Designing a minibinder against a DUF3597 family protein

A site that mixes nonpolar side chains with charged ones poses a chemical problem: a binder must cover the nonpolar surface without stripping water from charges it cannot pair. The target here, a DUF3597 family protein from a Verrucomicrobiae bacterium, presented such a site across its helices and loops. All structures and outcomes were computed, and none was measured by experiment.

Target sequence: MSSLHEALLEIIMTVAAPAEGGDAAPDVDAALDALVAEKGIPCEWRISIIDLLHLFDLDRTWETRLKMAKELGMTKDEIDSKGSAEINLWLLRQIFDRIVERGGKLEATLPV

Starting minibinder, 92 residues: MEFFELFSEKERKLIRLMLEYLRGGNPSAKDLKEAFVAVLGYEDPDYGQWTPRDFVLVILLYAYGKILREKDPEKRRRALRILERYYKAFKR

This is the structural model for those sequences.
Amino acid sequence: MSSLHEALLEIIMTVAAPAEGGDAAPDVDAALDALVAEKGIPCEWRISIIDLLHLFDLDRTWETRLKMAKELGMTKDEIDSKGSAEINLWLLRQIFDRIVERGGKLEATLPV
Amino acid sequence: MEFFELFSEKERKLIRLMLEYLRGGNPSAKDLKEAFVAVLGYEDPDYGQWTPRDFVLVILLYAYGKILREKDPEKRRRALRILERYYKAFKR
Repeated sequence: MSSLHEALLEIIMTVAAPAEGGDAAPDVDAALDALVAEKGIPCEWRISIIDLLHLFDLDRTWETRLKMAKELGMTKDEIDSKGSAEINLWLLRQIFDRIVERGGKLEATLPV
Repeated sequence: MEFFELFSEKERKLIRLMLEYLRGGNPSAKDLKEAFVAVLGYEDPDYGQWTPRDFVLVILLYAYGKILREKDPEKRRRALRILERYYKAFKR
């Protein structure tokens, strides 16, 4: 069974998949911006893991975010020493890095 | 001068608060939150737990993303140089 972060990545790559007959790399920036416009919700998915999860109607509770952080290798000591803003941005970077690894075009690169 | 032209009036107010923080001032988390919510049009439930430093970090990232979407490559490059200096000040 897929982990939480893998399920999220799979959905993102599916939504960003090129249209029929397309042969370009998935343009994730364009696809997510189009989805935001279609849904008509206020959404800053480039800076908010909560908004990214909300964009796909996924559970965005703190419990879910902590579970995802543990899946991705954040230790208990790291979790205990960080605030939610830091954990949220770390999660977002992990997802974005993996989108790029999967061949997605994404210019929403966070500075370290 | 040209840096602030990339941003709305609400975004400029937010950036001025961020700059106050970066220059050693003490803007409150409440003021930062209210200015950020005015820009975003909504309030993230986590904001109640954030420090001024947390807000400034996310505001820097918000500004970064907006600058990256600027179509004029010269305006983008100059604005990124300015933001990079702000980020270096933040990390001190």

The binder's fourth helix lay across the site, with D54 against target A85, L57 against target L89, L61 against target L89, L110 and P111, Y62 against target E44 and I47, and Y64 against target P111. The preceding loop contributed Y42, D46 and W50, and helix 5 contributed Y87. Each candidate was compared with the template, meaning the best design up to that point.

1. The prediction for W50Y/L61V/Y62P was that the target would be held far more weakly. In the template, loop residue W50 hydrogen-bonded to target S84 and rested on target A85, while binder L61 and Y62 covered largely nonpolar surface. The variant could not be placed reliably on the target. Proline lacks the backbone hydrogen that a helix needs and may have distorted helix 4, but the other two mutations also shrank contacting side chains, so no single cause could be assigned.

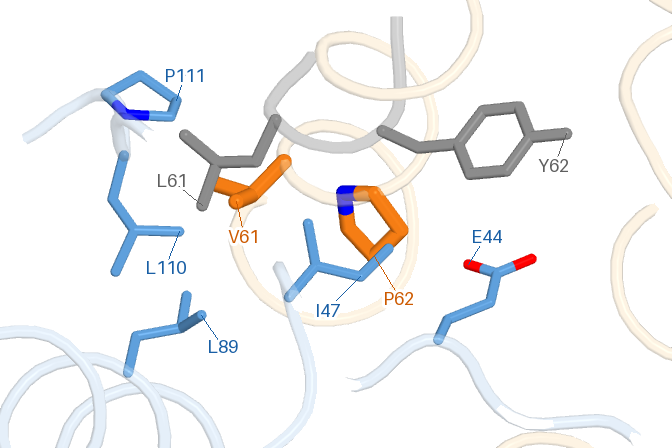
L61V and Y62P beside target E44, I47, L89, L110 and P111, with old side chains in gray, new ones in orange and target residues in blue. Here and below, any dashes link polar atoms that lie close in one sampled model; the text counts only contacts that most of the models share.

2. The computed affinity conferred by Y42H/Y62N/Y87H trailed that of the template by a wide margin. Binder Y42 had hydrogen-bonded to target D51, binder Y62 had covered target E44 and I47, and binder Y87 had hydrogen-bonded to the backbone of target V112. No dependable bound arrangement emerged for the variant. The shorter replacements plausibly fell short of these partners, although their separate effects were unknown.

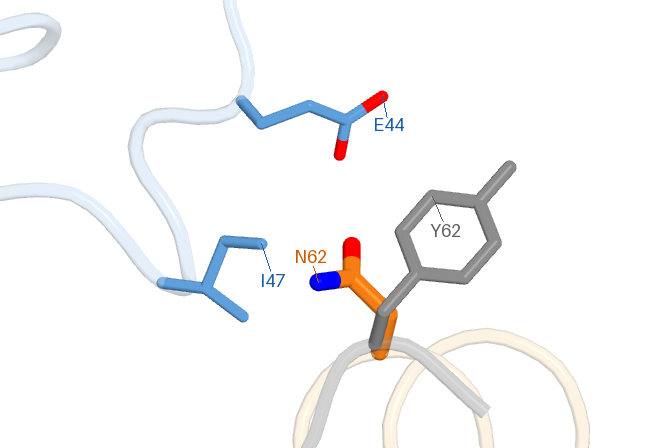
Y62N near target E44 and I47, with the variant laid onto the earlier design's pose.

3. Modelled binding with Y42W worsened greatly. The tyrosine in the binder's loop had lain against target P42 and D51 and formed a hydrogen bond to the aspartate. With tryptophan, the binder's position became uncertain. An indole is wider than a phenol and has no hydroxyl at its tip, which suggested that shape and a well-placed hydrogen-bond donor mattered more here than aromatic surface.

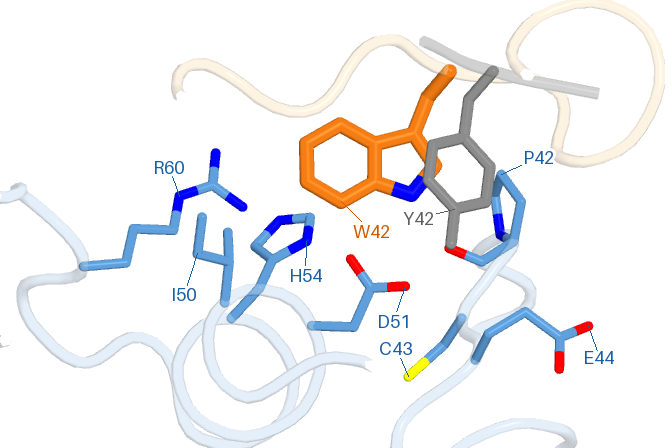
Y42W among target residues including P42, E44, I50 and D51.

4. L57R was flagged as a probably looser binder than the template in the predictions. Leucine on helix 4 had made a simple hydrophobic contact with target L89, and the arginine variant yielded no trustworthy complex. A guanidinium group is costly to remove from water, and the target's leucine could offer it no compensating hydrogen bond, a likely reason for the decline.

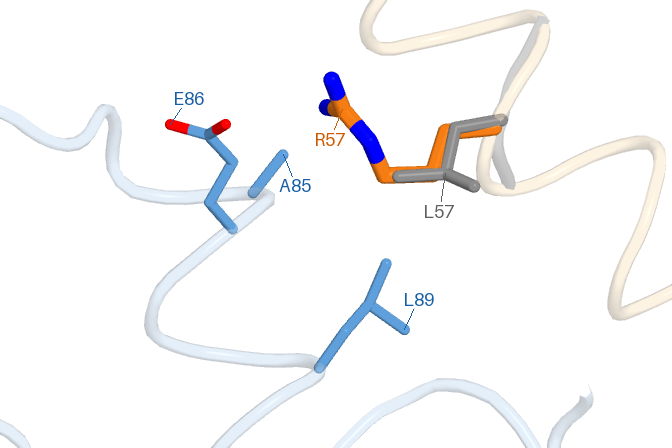
L57R near target A85, E86 and L89, with the variant superimposed on the earlier design's pose.

5. The Y87F variant was predicted to bind about as strongly as the template. Phenylalanine kept the contacts from helix 5 to target P111 and V112 but lost the hydrogen bond to the V112 backbone. Elsewhere, binder D46 gained a hydrogen bond to target S84. The hydroxyl therefore seemed dispensable, or its loss was offset. With no clear advantage, the mutation was not carried forward.

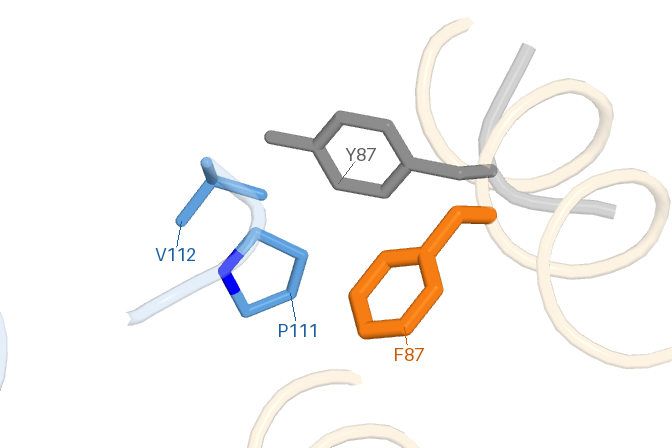
Y87F beside target P111 and V112.

6. Had D54Y been adopted, the target would have been held far more weakly, according to the calculation. The short aspartate on helix 4 had sat against target A85, and with tyrosine there was no convincing placement of the binder. Alanine permits a close approach by a neighbouring helix, so there may have been too little room for an aromatic ring.

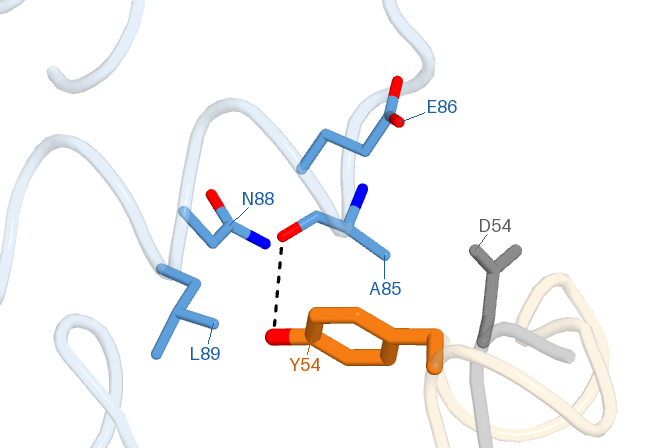
D54Y with target A85, E86, N88 and L89.

7. The predicted affinity conferred by R69N fell below that of the template. Binder R69, on helix 4, lay close to target R46, and removing one of two neighbouring positive charges would ordinarily relieve repulsion. The asparagine variant nevertheless had no well-defined binding mode. The contacts did not explain this result.

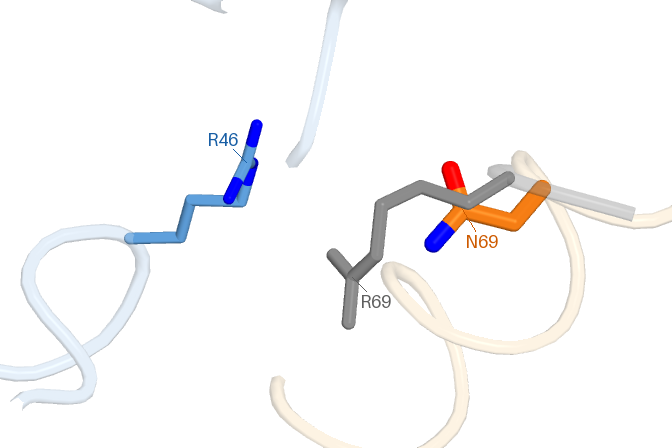
R69N near target R46.

8. Binding with Y42L/L61M/Y62A was expected to worsen. Leucine could not reproduce the hydrogen bond from binder Y42 to target D51, and alanine removed the ring that had covered target E44 and I47. Methionine put a more flexible chain where binder L61 had met target L89, L110 and P111. The new contacts could not be established, and any of these mutations might have contributed.

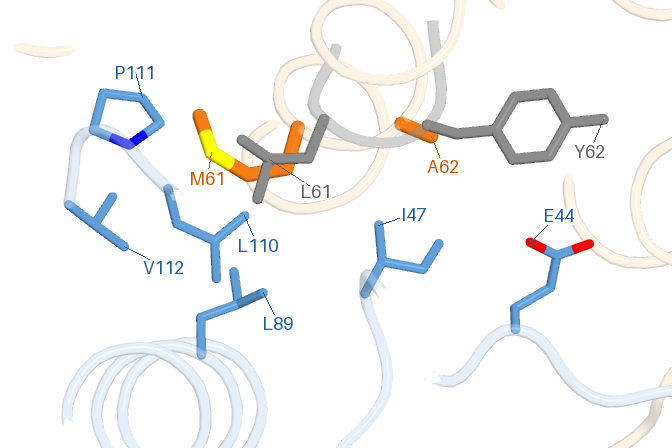
L61M and Y62A with target E44, I47, L89, L110, P111 and V112.

9. The calculation marked L40M as probably looser than the template. Leucine on helix 3 had only grazed target P42 and E44, whereas methionine settled against E44. Binder D44 also gained contact with target I50, but binder L61 lost contact with target L110. That hydrophobic pairing may have been worth more than the additions. The starting design remained the template.

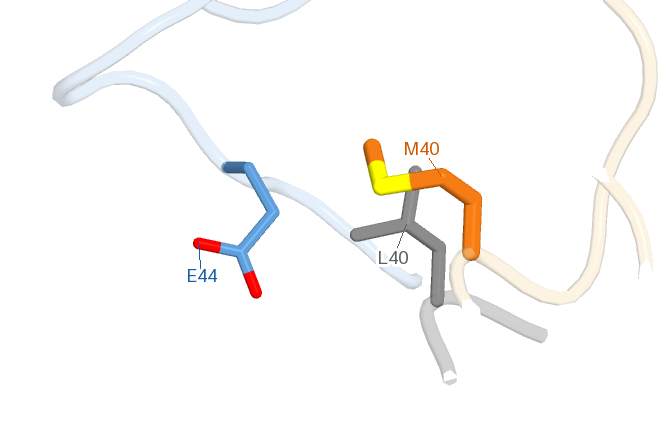
L40M beside target E44.

10. The G65F variant was predicted to bind far more strongly. Glycine on helix 4 had made no lasting contact, whereas phenylalanine lay against target R46, I47 and L110. Binder P45, D46 and Y64 gained interactions with target I50, S84 and A108, respectively, while binder Y62 drew away from target E44 and binder Y87 from target P111. The ring probably filled a vacant, largely nonpolar space, and replacing a flexible glycine may also have steadied the helix. This candidate became the template.

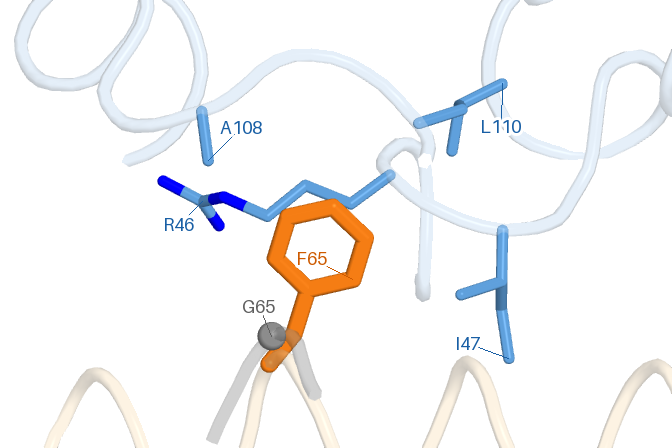
G65F with target R46, I47, A108 and L110.

11. With L68E, the target was expected to be held much more weakly. Leucine on helix 4 had only brushed target E107 and A108, yet the glutamate variant could not be positioned with any certainty. Repulsion from target E107 was a plausible cause, as was the loss of nonpolar surface at the edge of the interface.

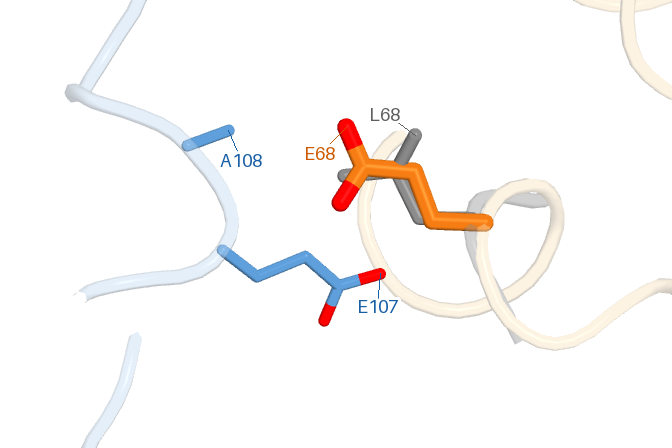
L68E near target E107 and A108, with the variant overlaid on the earlier design's pose.

12. The modelled affinity conferred by Y42R/Q49E/Y64N exceeded that of the template. Binder R42 retained contact with target P42 and replaced the hydrogen bond to target D51 with a salt bridge. Binder E49, like the glutamine before it, scarcely reached target S84, and binder N64 only skimmed target T109 and P111, where tyrosine had rested on A108 and P111. Binder Y62 regained target E44, while binder D46, L61 and Y87 lost interactions with target S84, I47 and V112, respectively. The new charge pair was an attractive explanation, but no variant isolated it. All three mutations entered the template.

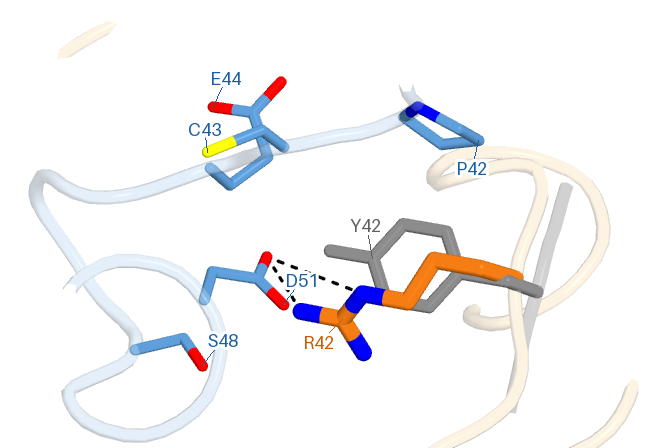
Y42R with target P42, C43, E44, S48 and D51.

13. Computed binding with F36Y worsened. Either ring, projecting from helix 3, made only marginal contact with target I47. Binder L61 and Y87 recovered contacts with target I47 and V112, respectively, while binder P45 lost target I50. The added hydroxyl may have been poorly accommodated in nonpolar surroundings, but these mixed changes gave no clear explanation. F36 was retained.

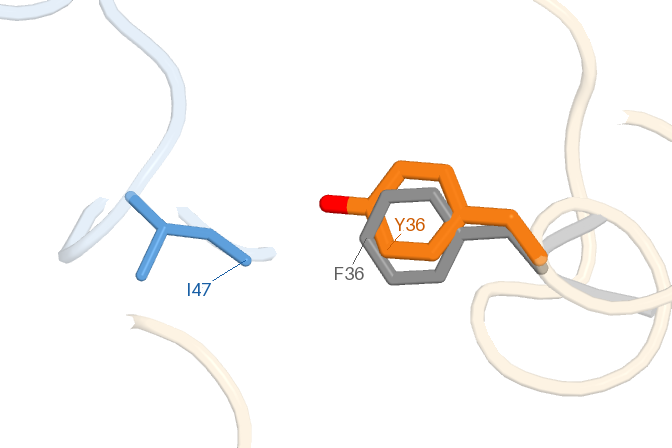
F36Y near target I47.

14. V58Y was flagged by the prediction as probably tighter than the template. Valine on helix 4 had touched target I47. Tyrosine instead lay against target A85 and hydrogen-bonded to the target backbone at A85 and L89. Binder L61 took up contact with target I47, and binder L40 lost target E44. The longer side chain apparently supplied both the reach and the polar tip to engage main-chain groups on a target helix. The mutation joined the template.

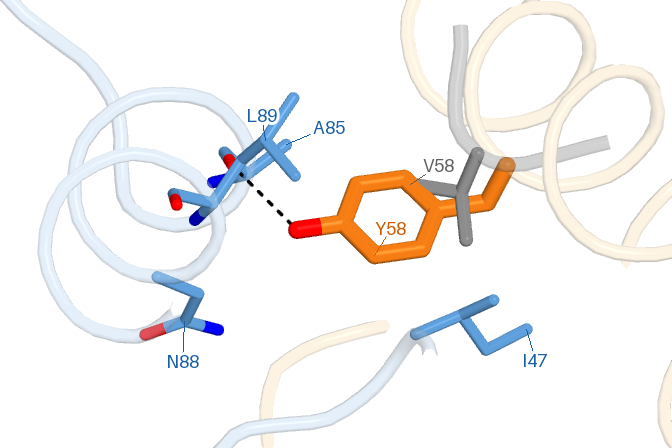
V58Y with target I47, A85, N88 and L89.

15. The N64Y variant was computed to bind about as strongly as the template. Asparagine on helix 4 by now rested on target P111, and restoring the original tyrosine added contact with target A108. The extra surface seemed to count for little, which suggested a tolerant position. It also hinted that Y64N had not driven the gain in candidate 12, although the background differed. The template kept N64.

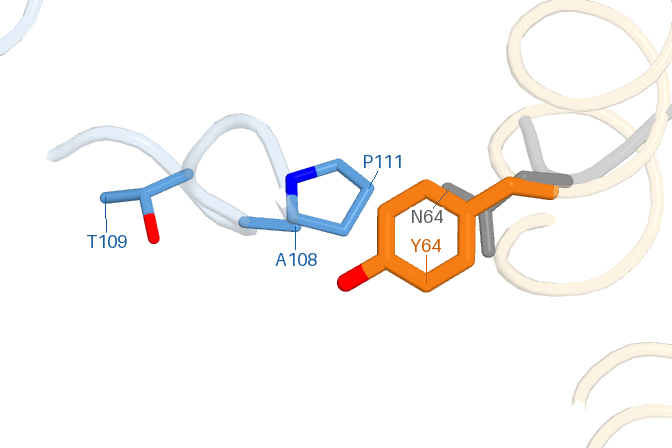
N64Y beside target A108, T109 and P111.

16. Adopting P45R/D46S/Y62R was predicted to leave the target far more weakly held. Binder P45 had rested on target I50, whereas R45 found no stable partner. Binder D46 had formed a salt bridge with target R65 and hydrogen bonds to target S84 and N88, all of which serine lost. Binder R62 kept the contacts with target E44 and I47 and added a salt bridge to E44. Among other shifts, binder R42 lost target P42 and binder L61 lost target I47. Disruption of the loop's contacts probably outweighed any benefit from the new charge pair, but the mutations were not tested separately, and none was kept.

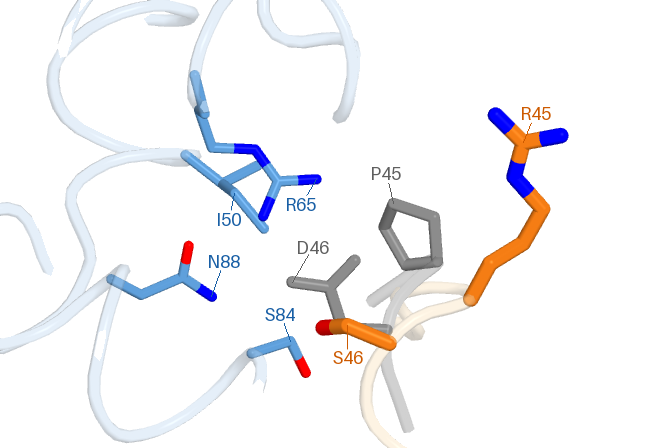
D46S and P45R with target I50, R65, S84 and N88.

17. The expected affinity conferred by Y58L trailed that of the template. Leucine made hydrophobic contacts with target I47 and L89 but gave up the tyrosine's contact with target A85 and its hydrogen bonds to the target backbone. Both valine and leucine had thus fared worse than tyrosine here, supporting the inference that aliphatic packing could not replace a long ring with a polar tip. Y58 stayed.

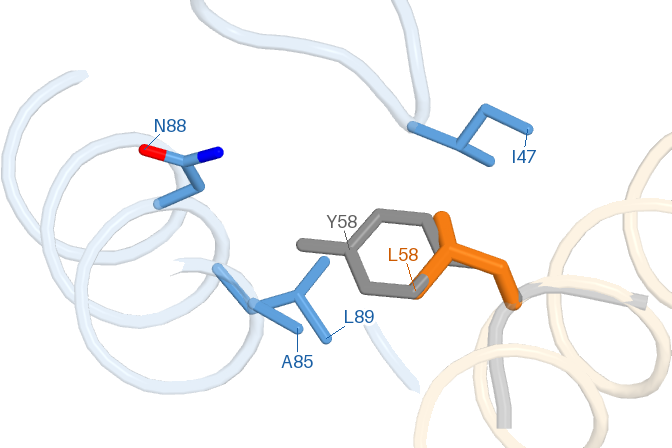
Y58L with target I47, A85, N88 and L89.

18. Predicted binding with D46H/E49Q/L68K worsened sharply. Histidine lay against target W62 and S84 but lacked the aspartate's salt bridge to target R65 and its hydrogen bonds to target S84 and N88. Binder Q49 came just within reach of target S84, and binder K68 of target E107 and T109, where their predecessors had made no persistent contact. Binder P45 lost target I50, while binder Y58 gained target I47. As in candidate 16, a large decline accompanied the removal of binder D46, implicating it without proving it responsible. The template was unchanged.

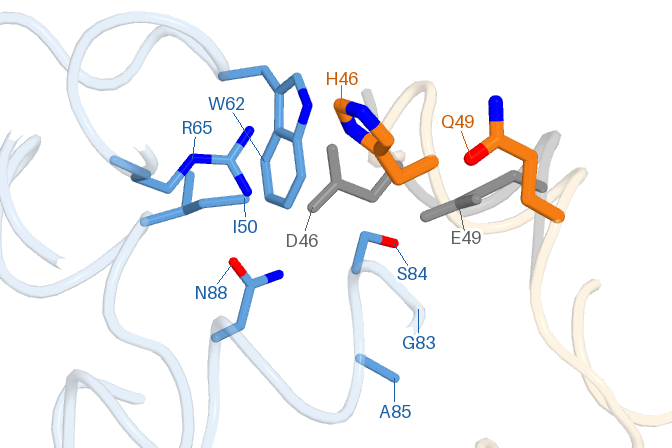
D46H and E49Q among target residues including W62, R65, S84 and N88.

The best design overall was candidate 14, which carried Y42R/Q49E/V58Y/Y64N/G65F. Its interface was modelled with confidence, and it was predicted to bind far more strongly than the starting design.

Final sequence: MEFFELFSEKERKLIRLMLEYLRGGNPSAKDLKEAFVAVLGREDPDYGEWTPRDFVLYILLYANFKILREKDPEKRRRALRILERYYKAFKR

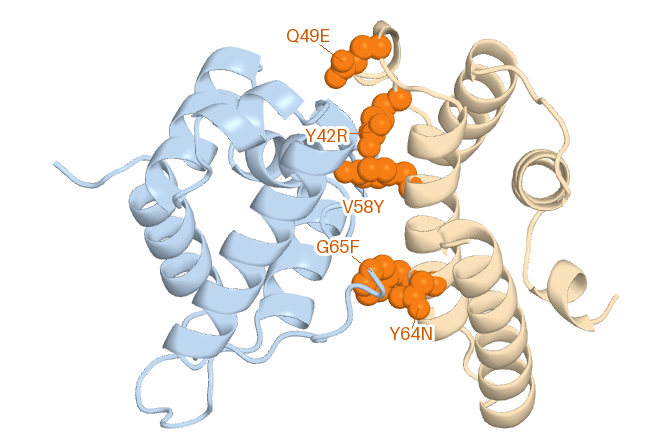
The whole final complex, with the target in pale blue, the binder in pale orange and the side chains that differ from the start as orange spheres.

Against this target, the predictions favored a binder whose fourth helix presented a largely hydrophobic face. The clearest evidence supported phenylalanine at binder position 65, against target R46, I47 and L110, and tyrosine at position 58, hydrogen-bonded to the target backbone at A85 and L89. Binder L57, L61 and Y62 completed this face over target I47 and L89, with the compact D54 beside target A85. Binder position 64 accepted asparagine or tyrosine, and position 87 tyrosine or phenylalanine.

In the binder's loop, the predictions favored complementary charges: arginine at position 42 opposite target D51, and aspartate at position 46 engaging target R65, S84 and N88. Binder P45 and W50 supplied neighbouring contacts. These loop preferences, like those for binder L61 and Y62, rested on combined mutations and were less certain. The predictions argued against tryptophan at binder position 42, a bulky ring at 54, a positive charge at 57 and a negative charge at 68, as well as F36Y, L40M, R69N and probably proline within helix 4.